Atg101 is an autophagy protein, and the target here is the version from Dacrymycetaceae, possibly only one domain of it. The problem was to cover a mixed surface with a small two-helix protein. Everything said here about structure and binding was computed; nothing was measured in an assay.

Target sequence: MEPNSPITVNLDLVVERPAGKDALRALLHLILFHRLFGCIKPRTTEIFDLTLPAVDEPEIDNLVNIKIDSFWRTLESSANSRAEMVIIFSEKRTKKSWFSSNEEEIPWEKWVIDAQLATRTEPSQRNSPSNSTTRLYLQRCMQRVLEHVDEKRDAVPPIQTQTLSPFPMSITVNRVPSADPRSQPAGVRGYGR

Starting binder, 63 residues: MIKKVNLEKNKEFQIEQFIQYLSKSNPGEDEKELIKEYKKFLKIFFKVLRKLLKEINKEEKKQ

The two are predicted to dock like this:
Amino acid sequence: MEPNSPITVNLDLVVERPAGKDALRALLHLILFHRLFGCIKPRTTEIFDLTLPAVDEPEIDNLVNIKIDSFWRTLESSANSRAEMVIIFSEKRTKKSWFSSNEEEIPWEKWVIDAQLATRTEPSQRNSPSNSTTRLYLQRCMQRVLEHVDEKRDAVPPIQTQTLSPFPMSITVNRVPSADPRSQPAGVRGYGR
Amino acid sequence: MIKKVNLEKNKEFQIEQFIQYLSKSNPGEDEKELIKEYKKFLKIFFKVLRKLLKEINKEEKKQ
Repeated sequence: MEPNSPITVNLDLVVERPAGKDALRALLHLILFHRLFGCIKPRTTEIFDLTLPAVDEPEIDNLVNIKIDSFWRTLESSANSRAEMVIIFSEKRTKKSWFSSNEEEIPWEKWVIDAQLATRTEPSQRNSPSNSTTRLYLQRCMQRVLEHVDEKRDAVPPIQTQTLSPFPMSITVNRVPSADPRSQPAGVRGYGR
Repeated sequence: MIKKVNLEKNKEFQIEQFIQYLSKSNPGEDEKELIKEYKKFLKIFFKVLRKLLKEINKEEKKQ
């Protein structure tokens, strides 16, 4: 088996408040649509002028909403207005040890969504039409998703489970450390609110 | 330019994975209908994805 880390896909997204949370939700649903092979019912959602597929499974929808709520709150509370969501798909293996039999989860694909919340309090963006940046970045991320799943069809392991997800899946939300002063938006702290 | 995405092969792959999933479950009397319904779902979704890719291509047209 490969000794290397799982295939990693990096997605960068800049979002705006009016539709940014919904855009992140739509992106996560697109990823899951391509990786949850047994739980799909026809459902579409609309964001901006886009019609998008969504996973119509109550347990998945609830998980997505919980994780997207956490993701959005982390974006809003972070000093650098950034947050990271990591989705890992794994395969189960039974590994016999010296005194027990354990199931081990071996990751095979990792998605990293690096999100940044665009501030509307900057003077140059006040009263400008909202969501145009969000739409552009969402489309770029969706393109990247579609390109990846097309290119790496052969990387998907054989399906081993008949649970809610054919592959064990974890979704983690992380803060992004503030490392470089020049990466911080100028004027973010200008008004003392 | 956008790398060409083969949506038809991706749709076929999704169908193959669904059939594999069903073969691990109970191959009951409704398996054929489940596959038929799944194919109908995928037609809707891949039509949406095709429209999305066309929009992306138009916005990235080269100057």

The site combined three kinds of chemistry. A greasy patch ran through target residues Phe33, Pro42, Leu50, Leu52, Pro53 and Leu146. Charged residues lay around it: Asp49, Arg135, Glu147, Asp150, Glu151 and Arg153. Two loops, near residues 37–41 and 156–166, offered backbone polar groups. A binder therefore needed nonpolar side chains for the patch, charges of the right sign at its rim, and polar or aromatic groups for the loops.

In the starting model, binder helix 2 lay over the greasy patch through Phe45, Val48, Leu49 and Leu52. Helix 1 faced the loops through Phe13, Gln17, Gln20 and Tyr21. This design was the first baseline, and each variant below was compared with the baseline of its moment.

**Glu59Arg**

The substitution Glu59Arg was evaluated for its effect on binding to the target, and the computed call was strongly unfavorable. Binder Glu59, near the end of helix 2, had formed a salt bridge with target Arg135. The arginine variant gave no pose that could be trusted, so its new contacts are unknown. A likely reason is charge: arginine would have set positive against positive where the baseline had an attraction. The starting design remained the baseline.

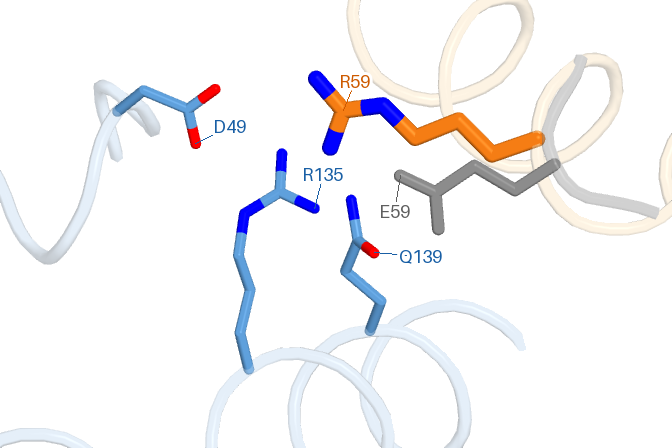
Glu59Arg laid onto the earlier design's pose, with the old side chain in gray, the new one in orange, and target residues Asp49, Arg135 and Gln139 in blue. In every panel, a dashed line is a polar contact in that particular model; the text follows the consensus of the predictions, so the two can differ.

**Gln20Tyr with Leu49Met**

This variant joined Gln20Tyr on helix 1 to Leu49Met on helix 2. Relative to the baseline, predicted binding deteriorated. The side chain of Gln20 had hydrogen-bonded to the backbone of target Ile159 and rested against that residue; Tyr20 made only slight contact with it. Met49 kept its contact with target Leu146, lost Pro53 and gained Met142. The whole pose also shifted, with contacts won and lost elsewhere. The lost hydrogen bond may have contributed, but the pair could not show which substitution mattered. The baseline stayed as it was.

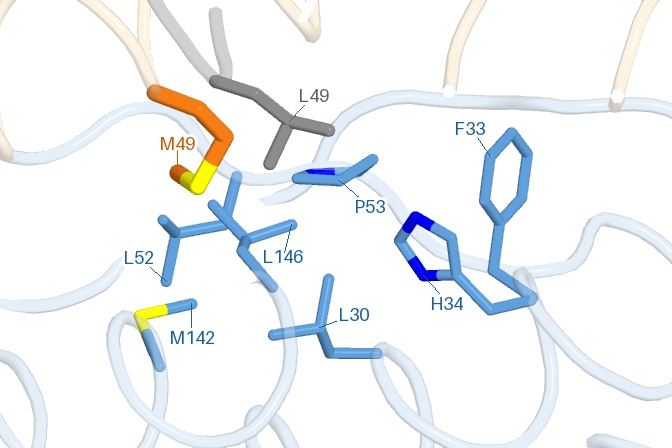
Leu49Met, shown with target residues Leu30, Phe33, His34, Leu52, Pro53, Met142 and Leu146.

**Lys24Arg with Leu49Lys**

Here Lys24Arg, on helix 1, was combined with Leu49Lys, on helix 2. Per the model, the pair probably lowered affinity for the target. Lys24 had touched target Ile159 and Gln162 only lightly, and arginine preserved its positive charge. Leu49 had been in contact with target Pro53 and Leu146, both nonpolar. No reliable pose emerged for the variant. Placing a charged lysine against that greasy surface is the more plausible source of trouble, though the two changes were never separated. The baseline was again retained.

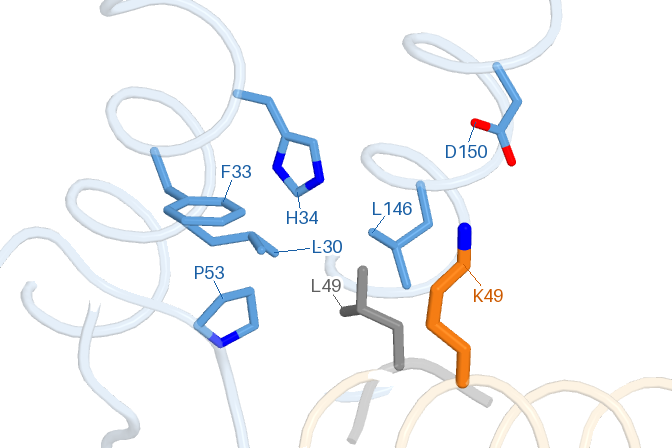
Leu49Lys, shown with target residues Leu30, Phe33, His34, Pro53, Leu146 and Asp150.

**Phe13Val**

Phe13Val was evaluated for its effect on binding, and the predicted result was strongly unfavorable. Binder Phe13, on helix 1, had covered target Phe37, Arg153 and Val156. Valine is also nonpolar, but it is much smaller and has no aromatic ring. The model could not place the variant with confidence. The inference is that greasiness alone was not enough here and that the bulk of phenylalanine was needed to span the three residues. The starting design was kept.

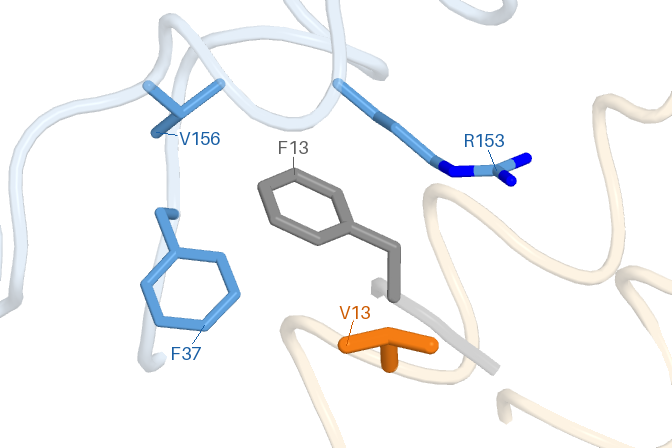
Phe13Val, shown with target residues Phe37, Arg153 and Val156.

**Tyr38Gln**

For Tyr38Gln, set against the baseline, predicted binding improved. Tyr38, at the start of helix 2, had leaned on target Ile40. Gln38 instead used its side chain to hydrogen-bond to the backbone of target Gly38. A contact between binder Leu52 and target Leu50 disappeared, yet the variant still came out ahead. A polar side chain probably suited this loop because it could pair with exposed backbone. Tyr38Gln was carried forward, and the design containing it became the new baseline.

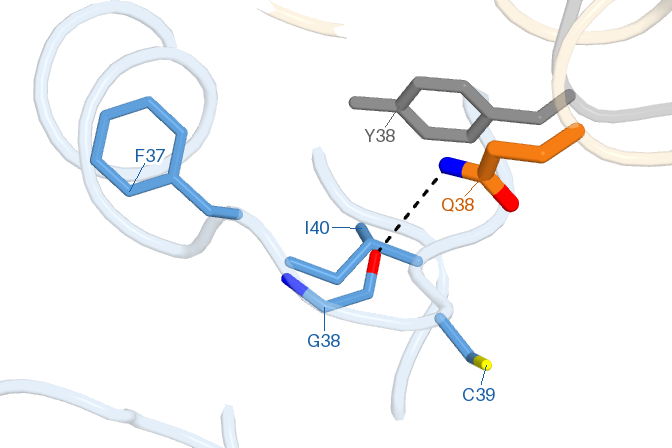
Tyr38Gln, shown with target residues Phe37, Gly38, Cys39 and Ile40.

**Leu52Ile**

Per the model, Leu52Ile probably did not alter affinity for the target. Binder Leu52, on helix 2, touched target Leu52 and Met142, and Ile52 touched the same two residues. A contact between binder Phe41 and target Lys41 was lost without visible cost. Leucine and isoleucine are equal in size and both nonpolar, which probably explains why the exchange was tolerated. The substitution was not adopted, and the Gln38 design remained the baseline.

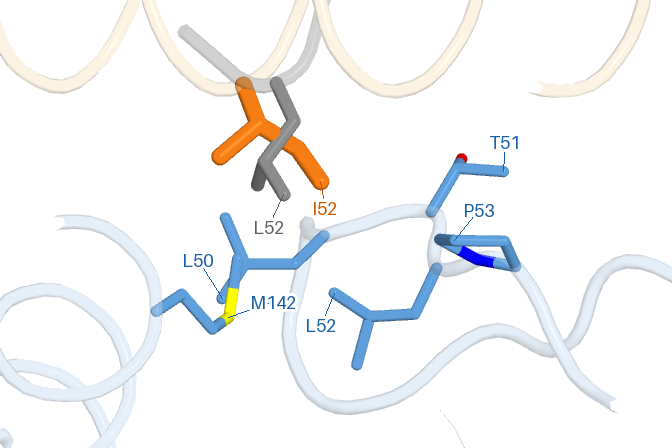
Leu52Ile, shown with target residues Leu50, Thr51, Leu52, Pro53 and Met142.

**Ser25Ala with Phe45Tyr**

Ser25Ala, at the end of helix 1, and Phe45Tyr, in the middle of helix 2, were evaluated together for their effect on binding, and the computed call was neutral. Ala25 kept the contact with target Gln162 that Ser25 had made. Tyr45 kept all three partners of Phe45: target Phe33, Pro42 and Pro53. Elsewhere, binder Gln38 gained a hydrogen bond to the backbone of target Ile40. Tyrosine retains the aromatic ring, which may be why so little changed. The baseline was left alone.

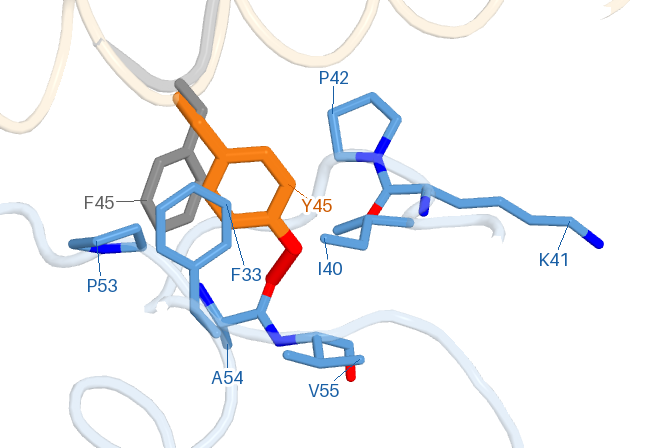
Phe45Tyr, shown with target residues Phe33, Ile40, Lys41, Pro42, Pro53, Ala54 and Val55.

**Leu42Pro**

With Leu42Pro in place of the baseline residue, predicted binding deteriorated severely. Binder Leu42, within helix 2, had rested against target Phe33. No dependable pose was found for the proline variant. Proline disrupts the interior of a helix, so the damage probably reached beyond this single contact to the helix that carried much of the interface. The Gln38 design stayed in place.

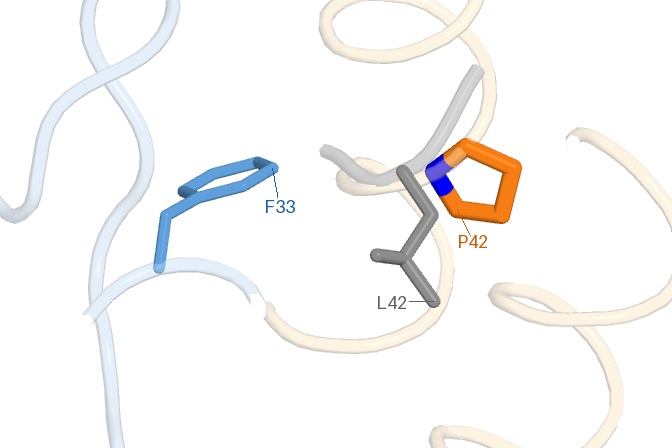
Leu42Pro, shown with target residue Phe33.

**Leu49Met**

Per the model, Leu49Met on its own probably did not alter affinity for the target. Met49 held on to target Leu146, gave up Pro53 and picked up His34. Methionine is nonpolar and close to leucine in size, so one contact may simply have stood in for another. The result also bears on the earlier pair with Gln20Tyr: it shifts suspicion toward the tyrosine, though not conclusively, because the baseline had changed in between. Leu49 was retained.

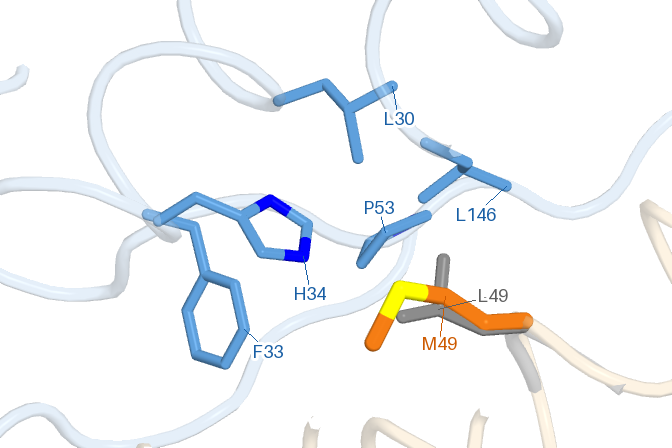
Leu49Met, shown with target residues Leu30, Phe33, His34, Pro53 and Leu146.

**Phe45Trp with Leu53Phe**

Two substitutions on helix 2, Phe45Trp and Leu53Phe, were evaluated together for their effect on binding, and the predicted call was unfavorable. Trp45 kept target Phe33, Pro42 and Pro53 and added Lys41, Ala54 and Val55. Phe53, by contrast, hardly reached target Leu146, which Leu53 had covered. Larger side chains therefore brought more contacts at one position and fewer at the other. The weakened contact at position 53 may have mattered, but the pair does not settle it. The baseline did not change.

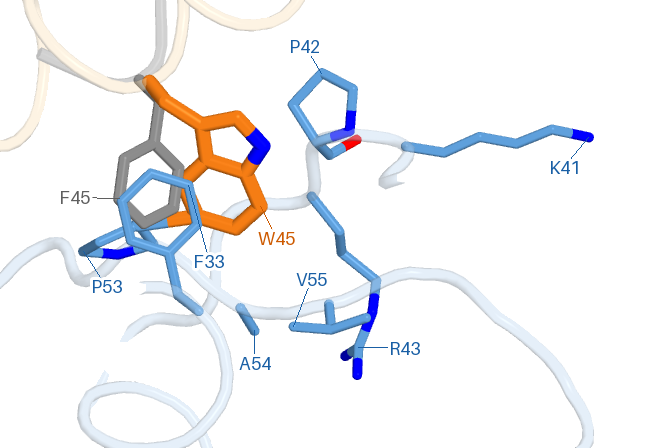
Phe45Trp, shown with target residues Phe33, Lys41, Pro42, Arg43, Pro53, Ala54 and Val55.

**Phe13Asp**

For Phe13Asp, measured against the baseline only in the model, predicted binding deteriorated severely. Phe13 still covered target Phe37, Arg153 and Val156 in the baseline, and the aspartate variant had no trustworthy pose. Aspartate could in principle attract Arg153, but it is small and charged, and probably a poor partner for Phe37 and Val156. Like valine before it, it lacked the broad aromatic surface of phenylalanine. Phe13 was kept.

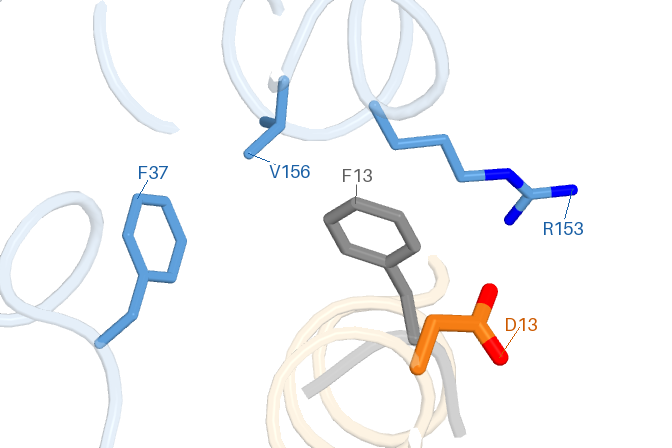
Phe13Asp, shown with target residues Phe37, Arg153 and Val156.

**Phe46Gln**

Per the model, Phe46Gln probably lowered affinity for the target by a wide margin. Binder Phe46, on helix 2, had only grazed target Phe33, and no reliable pose was obtained with glutamine. So slight a contact does not account for so large an effect. Phe46 may have helped hold the binder's own helices together, but the listed contacts cannot confirm that. The baseline was unchanged.

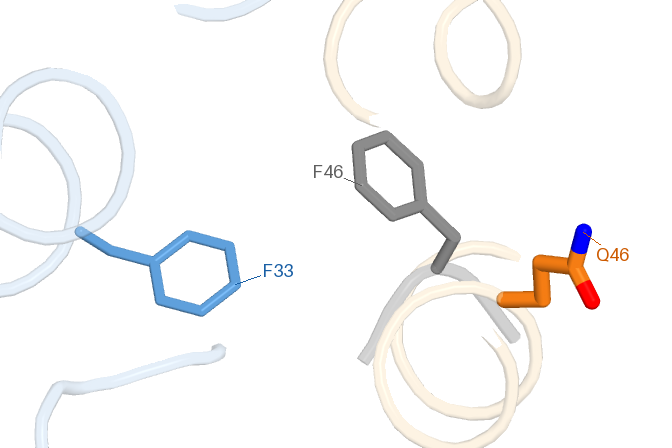
Phe46Gln, shown with target residue Phe33.

**Lys24Tyr**

Lys24Tyr was evaluated for its effect on binding, and the computed call was favorable. In the baseline, the side chain of Lys24, on helix 1, hydrogen-bonded to the backbone of target Ile159 and also touched Ile159 and Gln160. Tyr24 gave up that hydrogen bond and lay against target Gln160 and Thr161. The aromatic surface of tyrosine probably suited this loop better than lysine's flexible charged chain. The substitution was adopted, so the baseline now carried Gln38 and Tyr24.

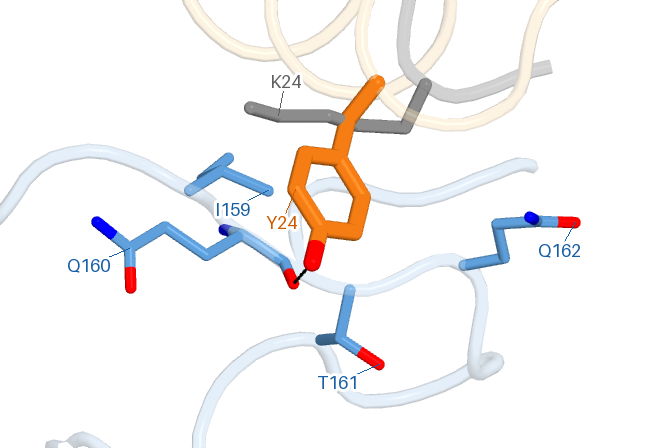
Lys24Tyr, shown with target residues Ile159, Gln160, Thr161 and Gln162.

**Val48Ile with Glu55His**

This variant combined Val48Ile and Glu55His, both on helix 2. Relative to the baseline, predicted binding improved. Ile48 kept Val48's contacts with target Thr51, Leu52 and Pro53 and added Thr44. Glu55 had formed a salt bridge with target Arg135 but sat close to Asp49, which is also negative. His55 lost the salt bridge and hydrogen-bonded to both the side chain and the backbone of Asp49. Relief of the like-charge clash may have helped, but the credit cannot be divided between the two. Both substitutions were carried forward into the new baseline.

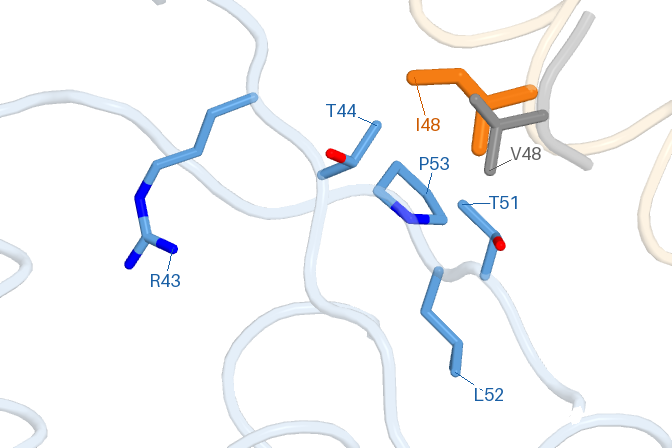
Val48Ile, shown with target residues Arg43, Thr44, Thr51, Leu52 and Pro53.

**Leu42Glu with Phe45Met**

Leu42Glu and Phe45Met were introduced together on helix 2. Per the model, the pair probably lowered affinity for the target, and by a large margin. Leu42 had rested on target Phe33, while Phe45 had covered Phe33, Ile40, Lys41, Pro42, Pro53 and Ala54. Neither replacement could be placed reliably. A negative charge beside Phe33 and the loss of an aromatic ring at position 45 were both plausible causes, and the variant did not distinguish them. The baseline held.

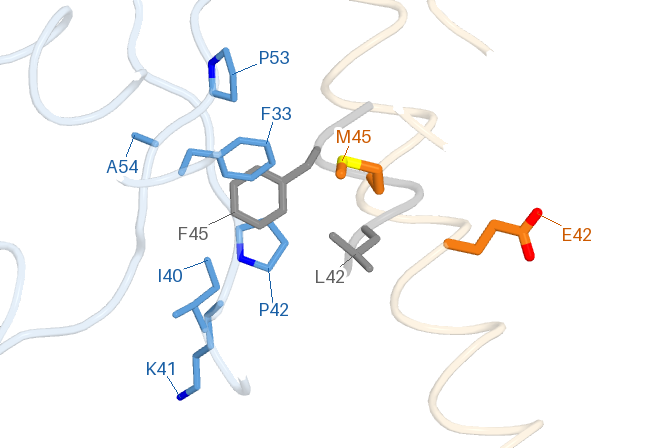
Leu42Glu and Phe45Met, shown with target residues Phe33, Ile40, Lys41, Pro42, Pro53 and Ala54.

**Gln17Met**

Gln17Met was evaluated for its effect on binding, and the predicted call was neutral. Gln17, on helix 1, had touched target Phe37. Met17 kept that contact and added Ile159 and Phe167, while binder Tyr24 lost its contact with target Gln162. The gains and the loss may have offset each other, though the contacts alone do not prove it. Gln17 was retained.

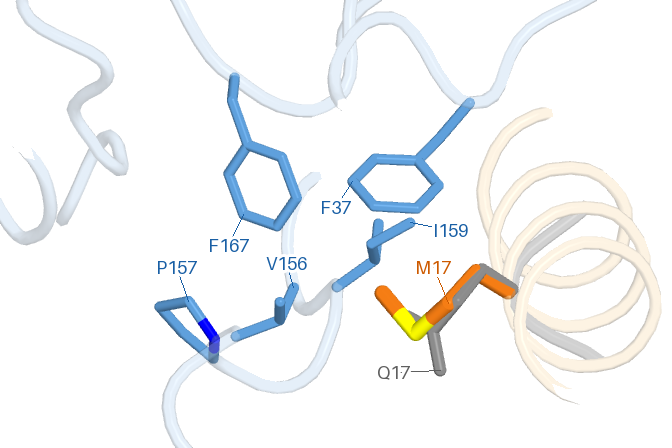
Gln17Met, shown with target residues Phe37, Val156, Pro157, Ile159 and Phe167.

**His55Leu**

With His55Leu, compared with the baseline, predicted binding deteriorated. His55 had hydrogen-bonded to the side chain and backbone of target Asp49; Leu55 only brushed Leu50 and Arg135. Binder Glu59 gained a salt bridge with Arg135, but binder Tyr21 lost its hydrogen bond to the backbone of target Leu164. A nonpolar leucine probably could not replace histidine's polar contacts with Asp49. His55 was kept.

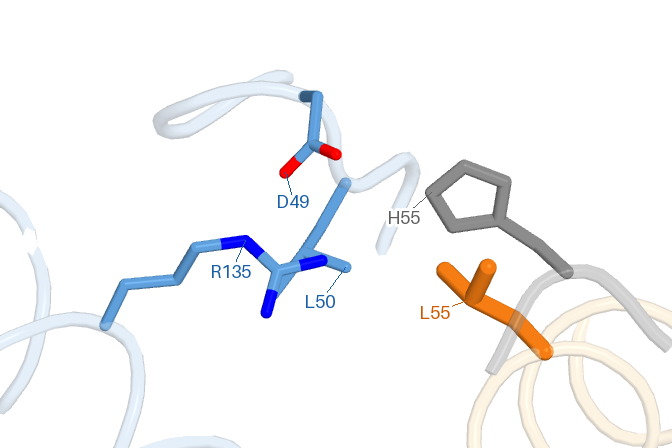
His55Leu, shown with target residues Asp49, Leu50 and Arg135.

The best design overall was therefore the baseline carrying Tyr38Gln, Lys24Tyr, Val48Ile and Glu55His. Its predicted binding was far better than that of the starting design.

Final binder: MIKKVNLEKNKEFQIEQFIQYLSYSNPGEDEKELIKEQKKFLKIFFKILRKLLKHINKEEKKQ

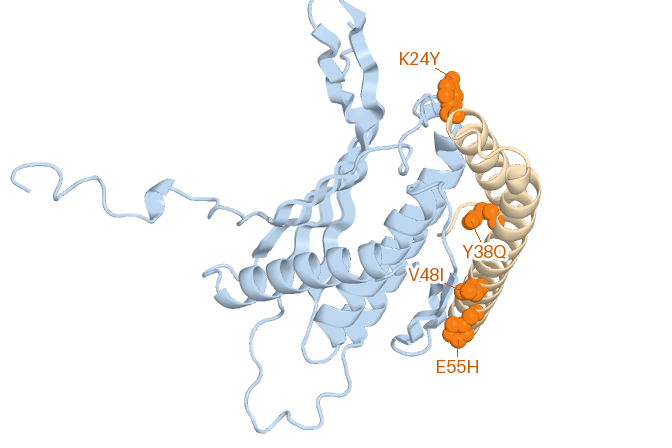
The whole final complex, with the target in pale blue, the binder in pale orange, and the side chains that differ from the start as orange spheres.

**What this target wants from a binder**

The predictions favored a nonpolar face on helix 2 set against target Phe33, Pro42, Leu52, Pro53 and Leu146. At position 42, leucine was preferred to proline, and glutamate looked poor in combination. Position 45 seemed to want an aromatic ring: tyrosine was tolerated, whereas tryptophan and methionine failed only in pairs that leave their own effects uncertain. Leucine or methionine served at 49, and leucine or isoleucine at 52. Phe46 was worth preserving, although its target contact did not explain why.

On helix 1, the predictions favored phenylalanine at 13, where neither a smaller nonpolar residue nor an acid sufficed. Tyrosine was preferred to lysine at 24, and glutamine at 38, where each met a loop. Gln20 was best left in place, with some doubt, since its replacement was tried only in a pair.

At the charged rim, histidine was preferred to leucine at 55, facing Asp49; its advantage over glutamate was seen only alongside Val48Ile. Arginine at 59, near Arg135, was to be avoided. Overall, the predictions favored keeping charge off the greasy patch, proline out of helix 2, and like charges apart.